# Fitting a nanobody to GreA, swap by swap

A phenylalanine sits on a loop of GreA, a Staphylococcus transcription elongation factor, offering an aromatic ring to pack against. The rest of the site includes a strand tyrosine, a hydrophobic patch and a run of acidic residues.

Target sequence: MTIIKYNLVKQLHLLKLPGDEEESYQIVGSAEADAFKGKISNESPMAKSLIGKKLEDEVRVPLPNGGEINVKIVNIK

Starting nanobody: QVQLQESGGGLVQAGGSLRLSCAVSGISSGIGQMYWYRQAPGKQRELVAIISVLVGNAYADSAKGRFTISRDNTKNTVYLQMDNLKPEDTAVYYCNAERRGRDYWGQGTQVTVSS

Predicted structure:
């Protein structure tokens, strides 16, 4: 069983590829998730794609309604 | 330079509808994540809706079921459809985006809902 741990990343900034549309989120534990506040669960498929990646990585992430997009990690705080 | 301009506000009777627009200029691609805020007199500005590709759309509890955020990328415009309006929805409505560490705000559009 995976235990949710404190996450020190306060804000993750992504560019949607192709192009430079910017989106930002905080990865949090599932009990703290809140789409209205830009907080995504660390157990979500999108967050799992991003955990362990580093600045400037290009990552294929799933969308909530199906499909995938490519993003580039441009800031990790 | 990115500029945001709201339009579509006005006076409407309770139960009525308005559609607000936020036109985005000064960029060559879409702007990404966009927000609608509102501020009633004497109150703090509050987030009403967010449109996002990665996590979808979300709304404040006071707006759920009545307001719909959408976008038209061919016009680089974000909309807020406001249905079943109530007097407590009276406020100046602002669109907002953060891009490259900077916050951009429109000038606001007044919405007034009469009983």
């Amino acid at each position: 069983m995976t235990i949710i741990k404190y996450n020190l990343v306060k804000q993750l900034h992504l560019l949607k590829l192709p192009g430079d549309e910017e989106e930002s989120y905080q990865i949090v534990g599932s009990a703290e998730a809140d789409a209205f506040k830009g907080k995504i669960s660390n157990e979500s498929p999108m967050a799992k794609s991003l955990i362990g990646k580093k600045l400037e990585d290009e990552v294929r992430v799933p969308l909530p309604n199906g499909g995938e997009i490519n993003v580039k990690i441009v800031n990790i705080k | 330079q990115v500029q945001l301009q709201e339009s579509g506000g006005g006076l409407v009777q309770a139960g009525g509808s308005l559609r607000l627009s936020c036109a985005v200029s000064g960029i060559s691609s879409g702007i990404g994540q966009m927000y609608w805020y509102r501020q009633a007199p004497g109150k703090q500005r509050e987030l009403v809706a967010i449109i996002s590709v990665l996590v979808g759309n979300a709304y404040a509890d006071s707006a759920k079921g009545r307001f719909t955020i959408s976008r038209d990328n061919t016009k680089n415009t974000v909309y807020l459809q406001m249905d079943n309006l109530k007097p407590e929805d009276t406020a100046v409505y602002y669109c907002n985006a953060e891009r490259r560490g900077r916050d951009y705000w429109g000038q606001g559009t007044q919405v007034t809902v009469s009983s």

Every structure and outcome here comes from prediction, with no experimental check. Numbering runs sequentially along each chain, without an antibody numbering scheme. Each candidate adds swaps to the template, the best design so far.

## 1. Across the CDRs

Problem: Do S29F, V55T and R100S strengthen the hold on GreA?

Solution: No, predicted binding weakens. The swaps remove the Ser29 hydroxyl and Arg100 charge that engage GreA's Asp20, and put a polar group against its Tyr25. No reliable pose emerges to separate their effects.

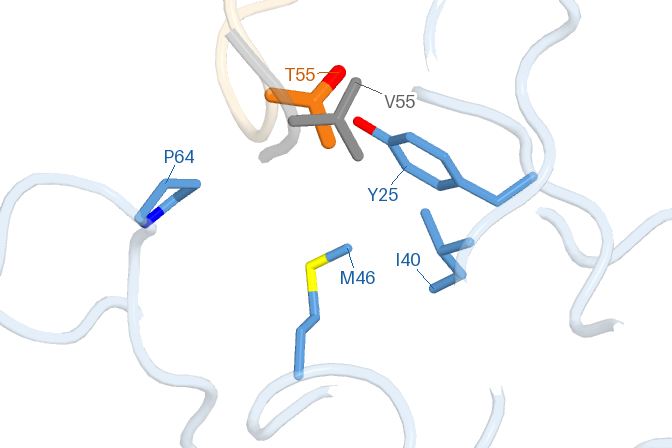
V55T near Tyr25, with old side chains gray, new ones orange and target residues blue. These views use one predicted model apiece and draw its polar contacts as dashes; only those that persist from model to model count as bonds in the text.

## 2. CDR1 and CDR3

Problem: Would I31F and R100S hurt binding?

Solution: Yes, they are predicted to hurt badly. Position 31, which only grazes GreA's Glu21 and Glu22, grows bulkier, while serine cannot keep Arg100's salt bridge to Asp20. The pose is too uncertain to read.

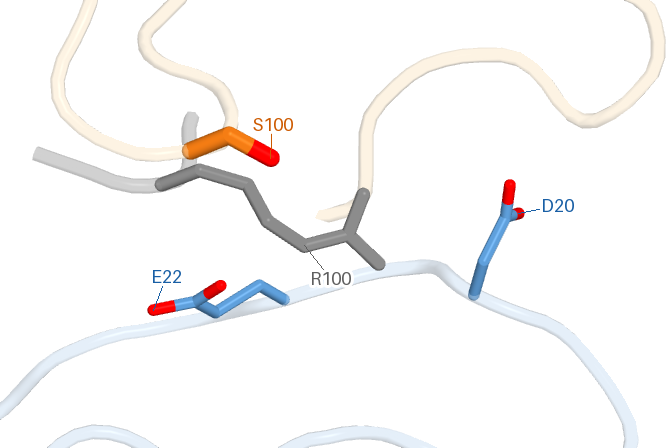
R100S beside the target's Asp20 and Glu22.

## 3. CDR2 and CDR3

Problem: How does S52A, A58V and R100S together fare against the template?

Solution: Worse, with no dependable pose. Ala52 lacks the hydroxyl that bonds to GreA's Glu23 and Tyr25, Val58 adds bulk by Ala35 and Phe36, and position 100 again loses its charge.

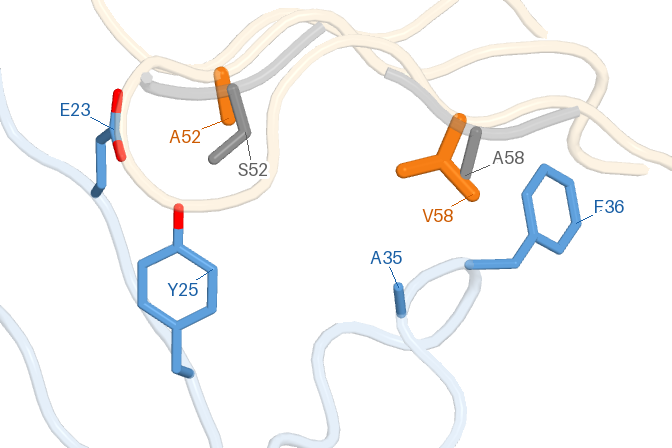
A58V and S52A with the target's Glu23, Tyr25, Ala35 and Phe36.

## 4. Within CDR2

Problem: Is binding preserved, improved or reduced after V53T, L54S and Y59R?

Solution: Sharply reduced in the prediction, and the pose is unclear. In the template, Val53 rests on GreA's Lys16, Leu54 nestles against Tyr25, Met46, Ile69 and Val71, and Tyr59 skims Phe36. Small polar replacements plausibly forfeit hydrophobic packing.

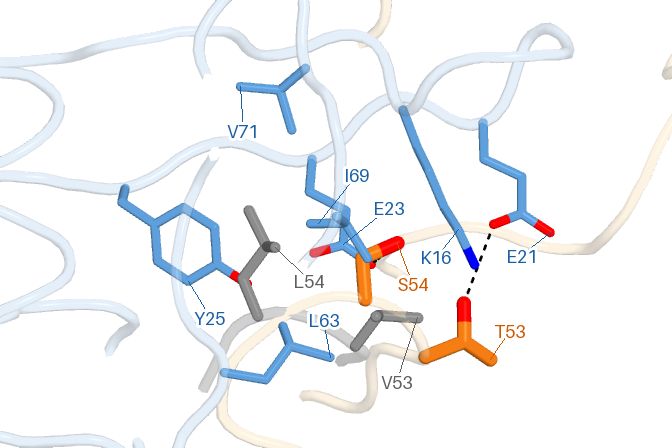
L54S and V53T near the target's Lys16, Tyr25, Ile69 and Val71.

## 5. A swap in each loop

Problem: Do S29F, V53I and R100S tighten the grip?

Solution: Yes, predicted binding strengthens, and this becomes the template. The longer Ile53 extends its packing from GreA's Lys16 to Glu21 and Glu23. Phe29 gives up the hydrogen bond to Asp20, but Gly30's backbone forms one. Ser100 adds a hydrogen bond to Glu22, and Arg99 moves its salt bridge there from Asp20. Since S29F and R100S also appear in a losing candidate, context seems to matter.

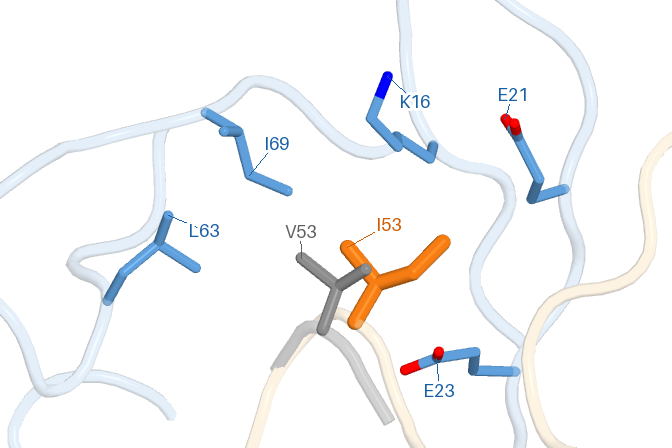
V53I beside the target's Lys16, Glu21 and Glu23.

## 6. Two glycines and a tyrosine

Problem: Would G30E, G32D and Y59L hurt binding?

Solution: Yes, a large loss is predicted, with no trustworthy pose. Both CDR1 glycines lie along GreA's acidic Asp20 to Glu23 stretch, so added carboxylates probably bring repulsion and crowding. Leu59 replaces only a glancing contact with Phe36.

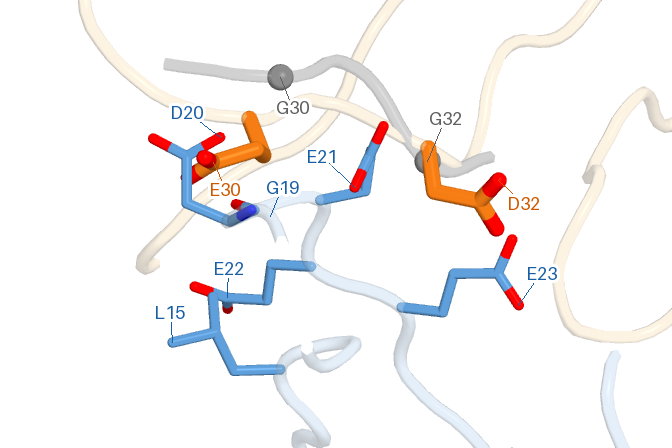
G30E and G32D laid onto the earlier pose, by the target's Asp20 to Glu23.

## 7. Positions 58, 99 and 100

Problem: How does the A58M, R99W and S100E candidate compare?

Solution: It fares far worse and finds no convincing pose. Tryptophan cannot keep Arg99's salt bridge to GreA's Glu22, and Glu100 likely repels that same residue. Met58 also lengthens the side chain facing Phe36.

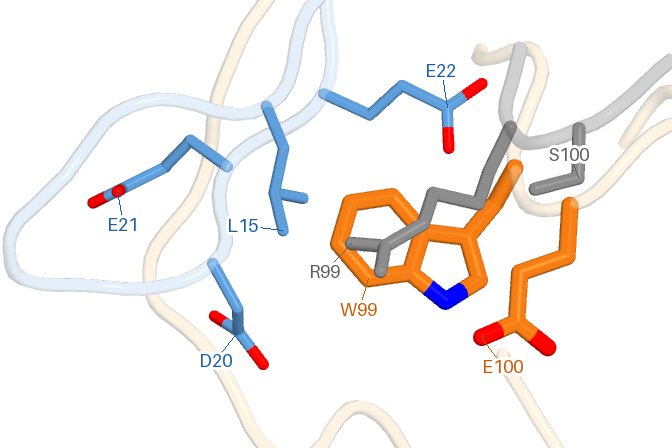
R99W and S100E laid onto the earlier pose, near the target's Asp20 and Glu22.

## 8. Positions 31, 33 and 98

Problem: What happens to binding after I31L, Q33M and E98T?

Solution: Predicted binding falls steeply. Leu31 gains a backbone bond to GreA's Lys16, but Met33 cannot reproduce glutamine's hydrogen bond to the Ser24 backbone. Thr98 makes no lasting contact, and Arg99 lets go of Asp20 and Glu22. Those polar losses may outweigh the gains.

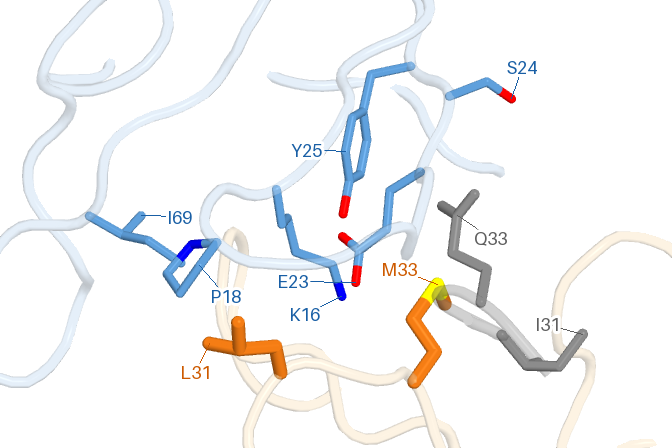
Q33M and I31L near the target's Lys16, Glu23 and Ser24.

## 9. Positions 33, 50 and 99

Problem: Do Q33N, I50V and R99Y strengthen binding?

Solution: No, it is predicted to be much weaker, and the pose is unresolved. Shorter side chains may fall short of GreA's Ser24 (from 33) and Phe36 (from 50), while tyrosine offers Glu22 no positive charge.

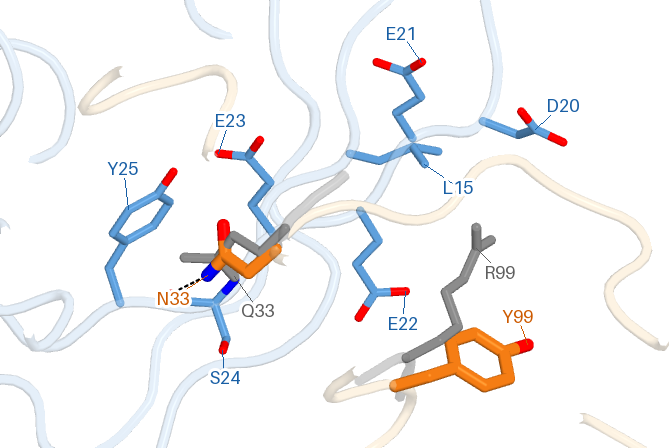
Q33N and R99Y by the target's Glu22, Glu23 and Ser24.

## 10. Neighbors in CDR2

Problem: Would V55T and G56P hurt binding?

Solution: No, they should help, and both enter the template. Threonine, shaped like valine, keeps the packing on GreA's Tyr25 and adds a hydrogen bond as Ser52 loses its own. Pro56 packs on Pro64, where glycine made no steady contact, and may stiffen the loop. Ile53's packing on Glu23 and Leu54's on Ile69 drop away.

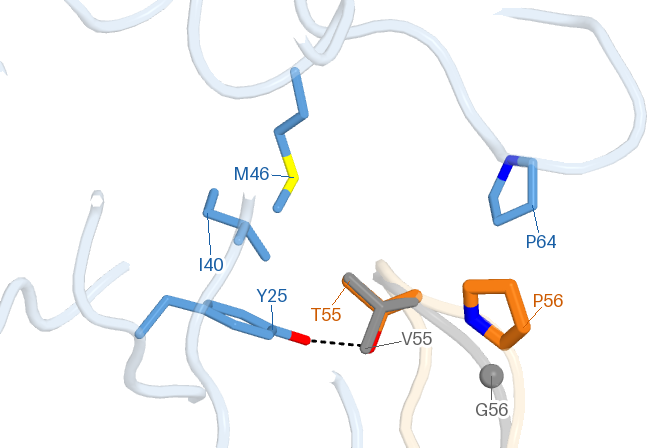
V55T and G56P with the target's Tyr25 and Pro64.

## 11. Lysines in CDR1

Problem: How does F29K, I31K and Q33K together compare with the template?

Solution: Far worse, despite GreA's acidity. Lys31 packs on Glu21 and Lys33 on Glu23 and Tyr25, but none of the lysines forms a salt bridge. Meanwhile Gly30 and Arg99 lose their bonds to Asp20, and Arg99 its bridge to Glu22. Positive charge apparently needs precise placement.

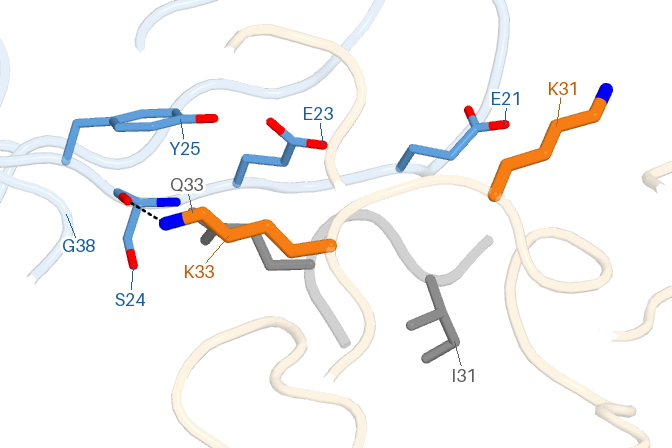
Q33K and I31K near the target's Glu21, Glu23 and Tyr25.

## 12. Positions 52, 58 and 103

Problem: Is binding preserved, improved or reduced after S52A, A58V and D103E?

Solution: Improved in the prediction, so all three join the template. The contacts, essentially unchanged, do not explain why. Ser52 had only a faint touch on GreA's Glu23 and Tyr25 left to lose, and Val58 may fill the space by Ala35 and Phe36 better. Glu103, in CDR3, stays off the interface.

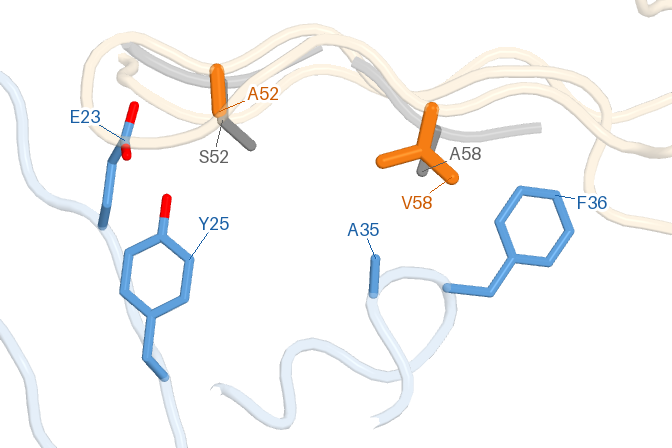
A58V and S52A with the target's Glu23, Tyr25, Ala35 and Phe36.

## 13. Along CDR1

Problem: Do S28G, G30Y and I31L strengthen the hold?

Solution: No, predicted binding is far weaker. Gly28 loses a slight touch on GreA's Asp20, and Tyr30 packs on that residue in place of glycine's backbone bond. Leu31 still grazes Glu21. Arg99 loses its bonds to Asp20 and Glu22, perhaps because the bulky ring disturbs this region.

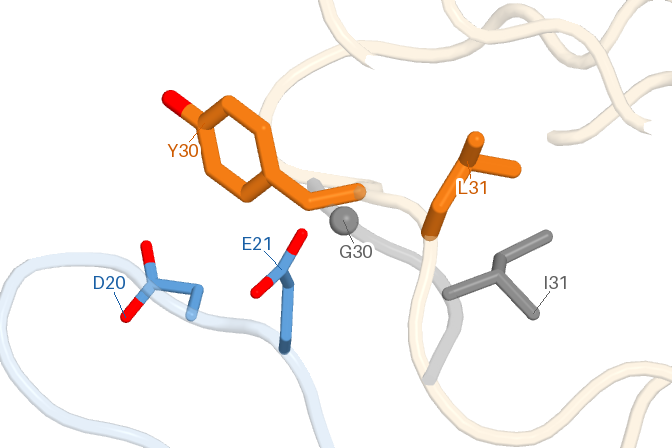
G30Y and I31L beside the target's Asp20 and Glu21.

## 14. Positions 33, 55 and 58

Problem: Would Q33R, T55V and V58A hurt binding?

Solution: Yes, they are predicted to hurt. Arg33 keeps the bond to GreA's Ser24 and adds packing on Tyr25. However, Val55 cannot hydrogen bond to Tyr25, Ala58 leaves Ala35, and Ser100 loses its backbone bond to Glu22. Any of these losses could contribute.

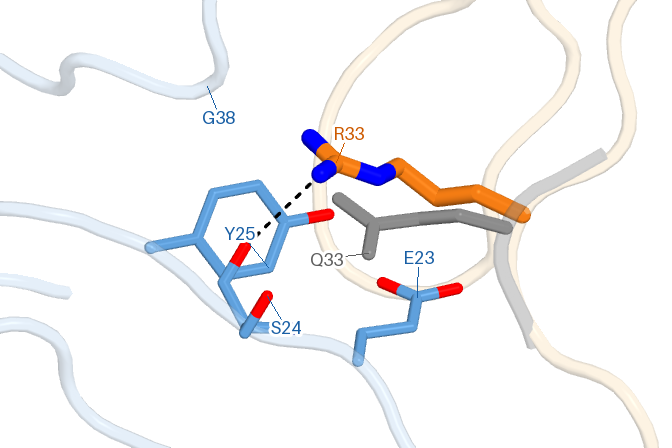
Q33R near the target's Glu23, Ser24 and Tyr25.

## 15. Positions 29, 31 and 98

Problem: How does the F29S, I31F and E98F candidate fare?

Solution: About equally, so the template stays. Phe31 merely grazes GreA's Glu21, and Phe98 makes no steady contact. At Asp20, a Ser29 hydrogen bond and an Arg99 salt bridge replace the earlier bonds from Gly30 and Arg99, seemingly an even trade. Arg99 keeps its bridge to Glu22.

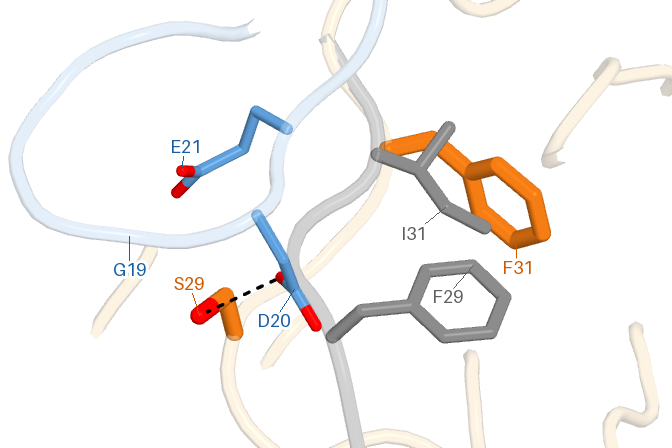
F29S and I31F by the target's Asp20 and Glu21, with the old binder laid onto the new pose.

## 16. Positions 54, 56 and 59

Problem: What happens to binding after L54S, P56A and Y59F?

Solution: Predicted binding is greatly reduced. Ser54 adds a hydrogen bond to GreA's Glu23 but no longer reaches Leu14 or Val71. Ala56 still meets Pro64, and Phe59 still skims Phe36. Lost hydrophobic packing is the likeliest cause, consistent with candidate 4.

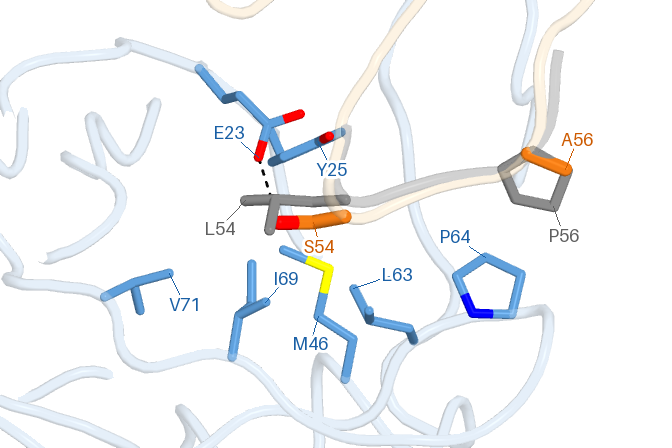
L54S and P56A near the target's Tyr25, Met46, Pro64 and Val71.

## 17. Positions 31, 56 and 58

Problem: Do I31L, P56D and V58A strengthen binding?

Solution: No, the prediction is much weaker. Leu31 still brushes GreA's Glu21, Asp56 sets a charge against nonpolar Pro64, and Ala58 keeps Phe36 but loses Ala35. Such small contact changes hardly explain the drop, though losing proline's rigidity may matter.

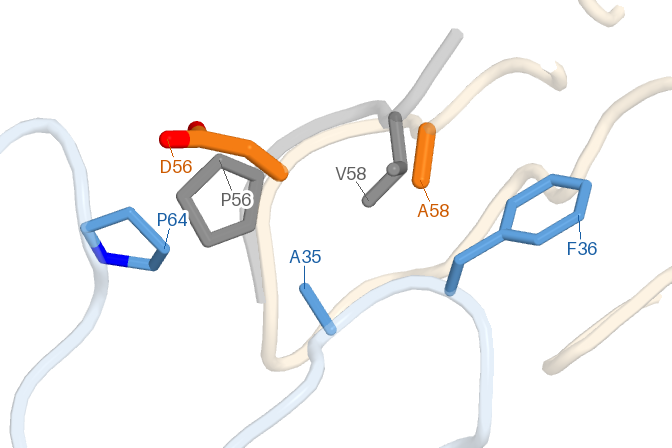
V58A and P56D with the target's Ala35, Phe36 and Pro64.

## What GreA wants

Candidate 12 is the best overall, with a confidently modelled interface and far better predicted binding than the start. It carries S29F, S52A, V53I, V55T, G56P, A58V, R100S and D103E.

Final nanobody: QVQLQESGGGLVQAGGSLRLSCAVSGISFGIGQMYWYRQAPGKQRELVAIIAILTPNVYADSAKGRFTISRDNTKNTVYLQMDNLKPEDTAVYYCNAERSGREYWGQGTQVTVSS

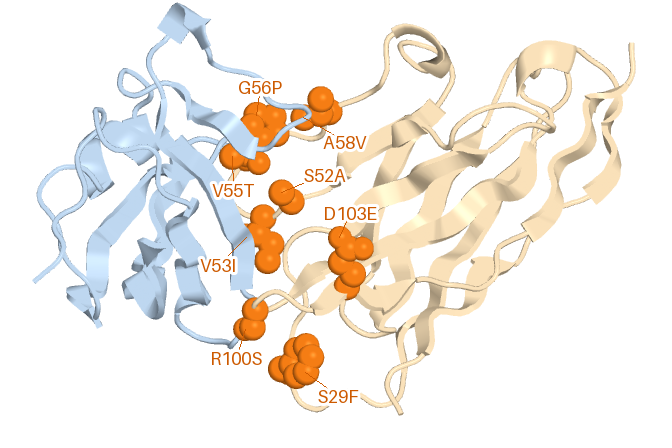
The final complex, target pale blue and binder pale orange, with side chains changed from the start as orange spheres.

Because swaps came in groups, individual preferences are inferences. The predictions favor a mostly hydrophobic CDR2: Leu54 against GreA's Leu14, Tyr25, Met46 and Val71, Ile53 on Lys16 and Glu21, and Pro56 on Pro64, with Thr55 offering Tyr25 a hydroxyl. GreA's Phe36 is covered by nonpolar Ile50 and Val58, plus framework Leu47 and Ala60.

Along the acidic stretch, they favor well-placed polar partners: Arg99 and Ser100 for GreA's Glu22, Gln33 for the Ser24 backbone, and glycines at 30 and 32 bonding through their backbones. Positions 29 and 98 look more forgiving.

They disfavor serine at 54, new acids facing GreA's own, lysines scattered through CDR1, leucine at 31, and changes that cost Arg99 its salt bridge to Glu22.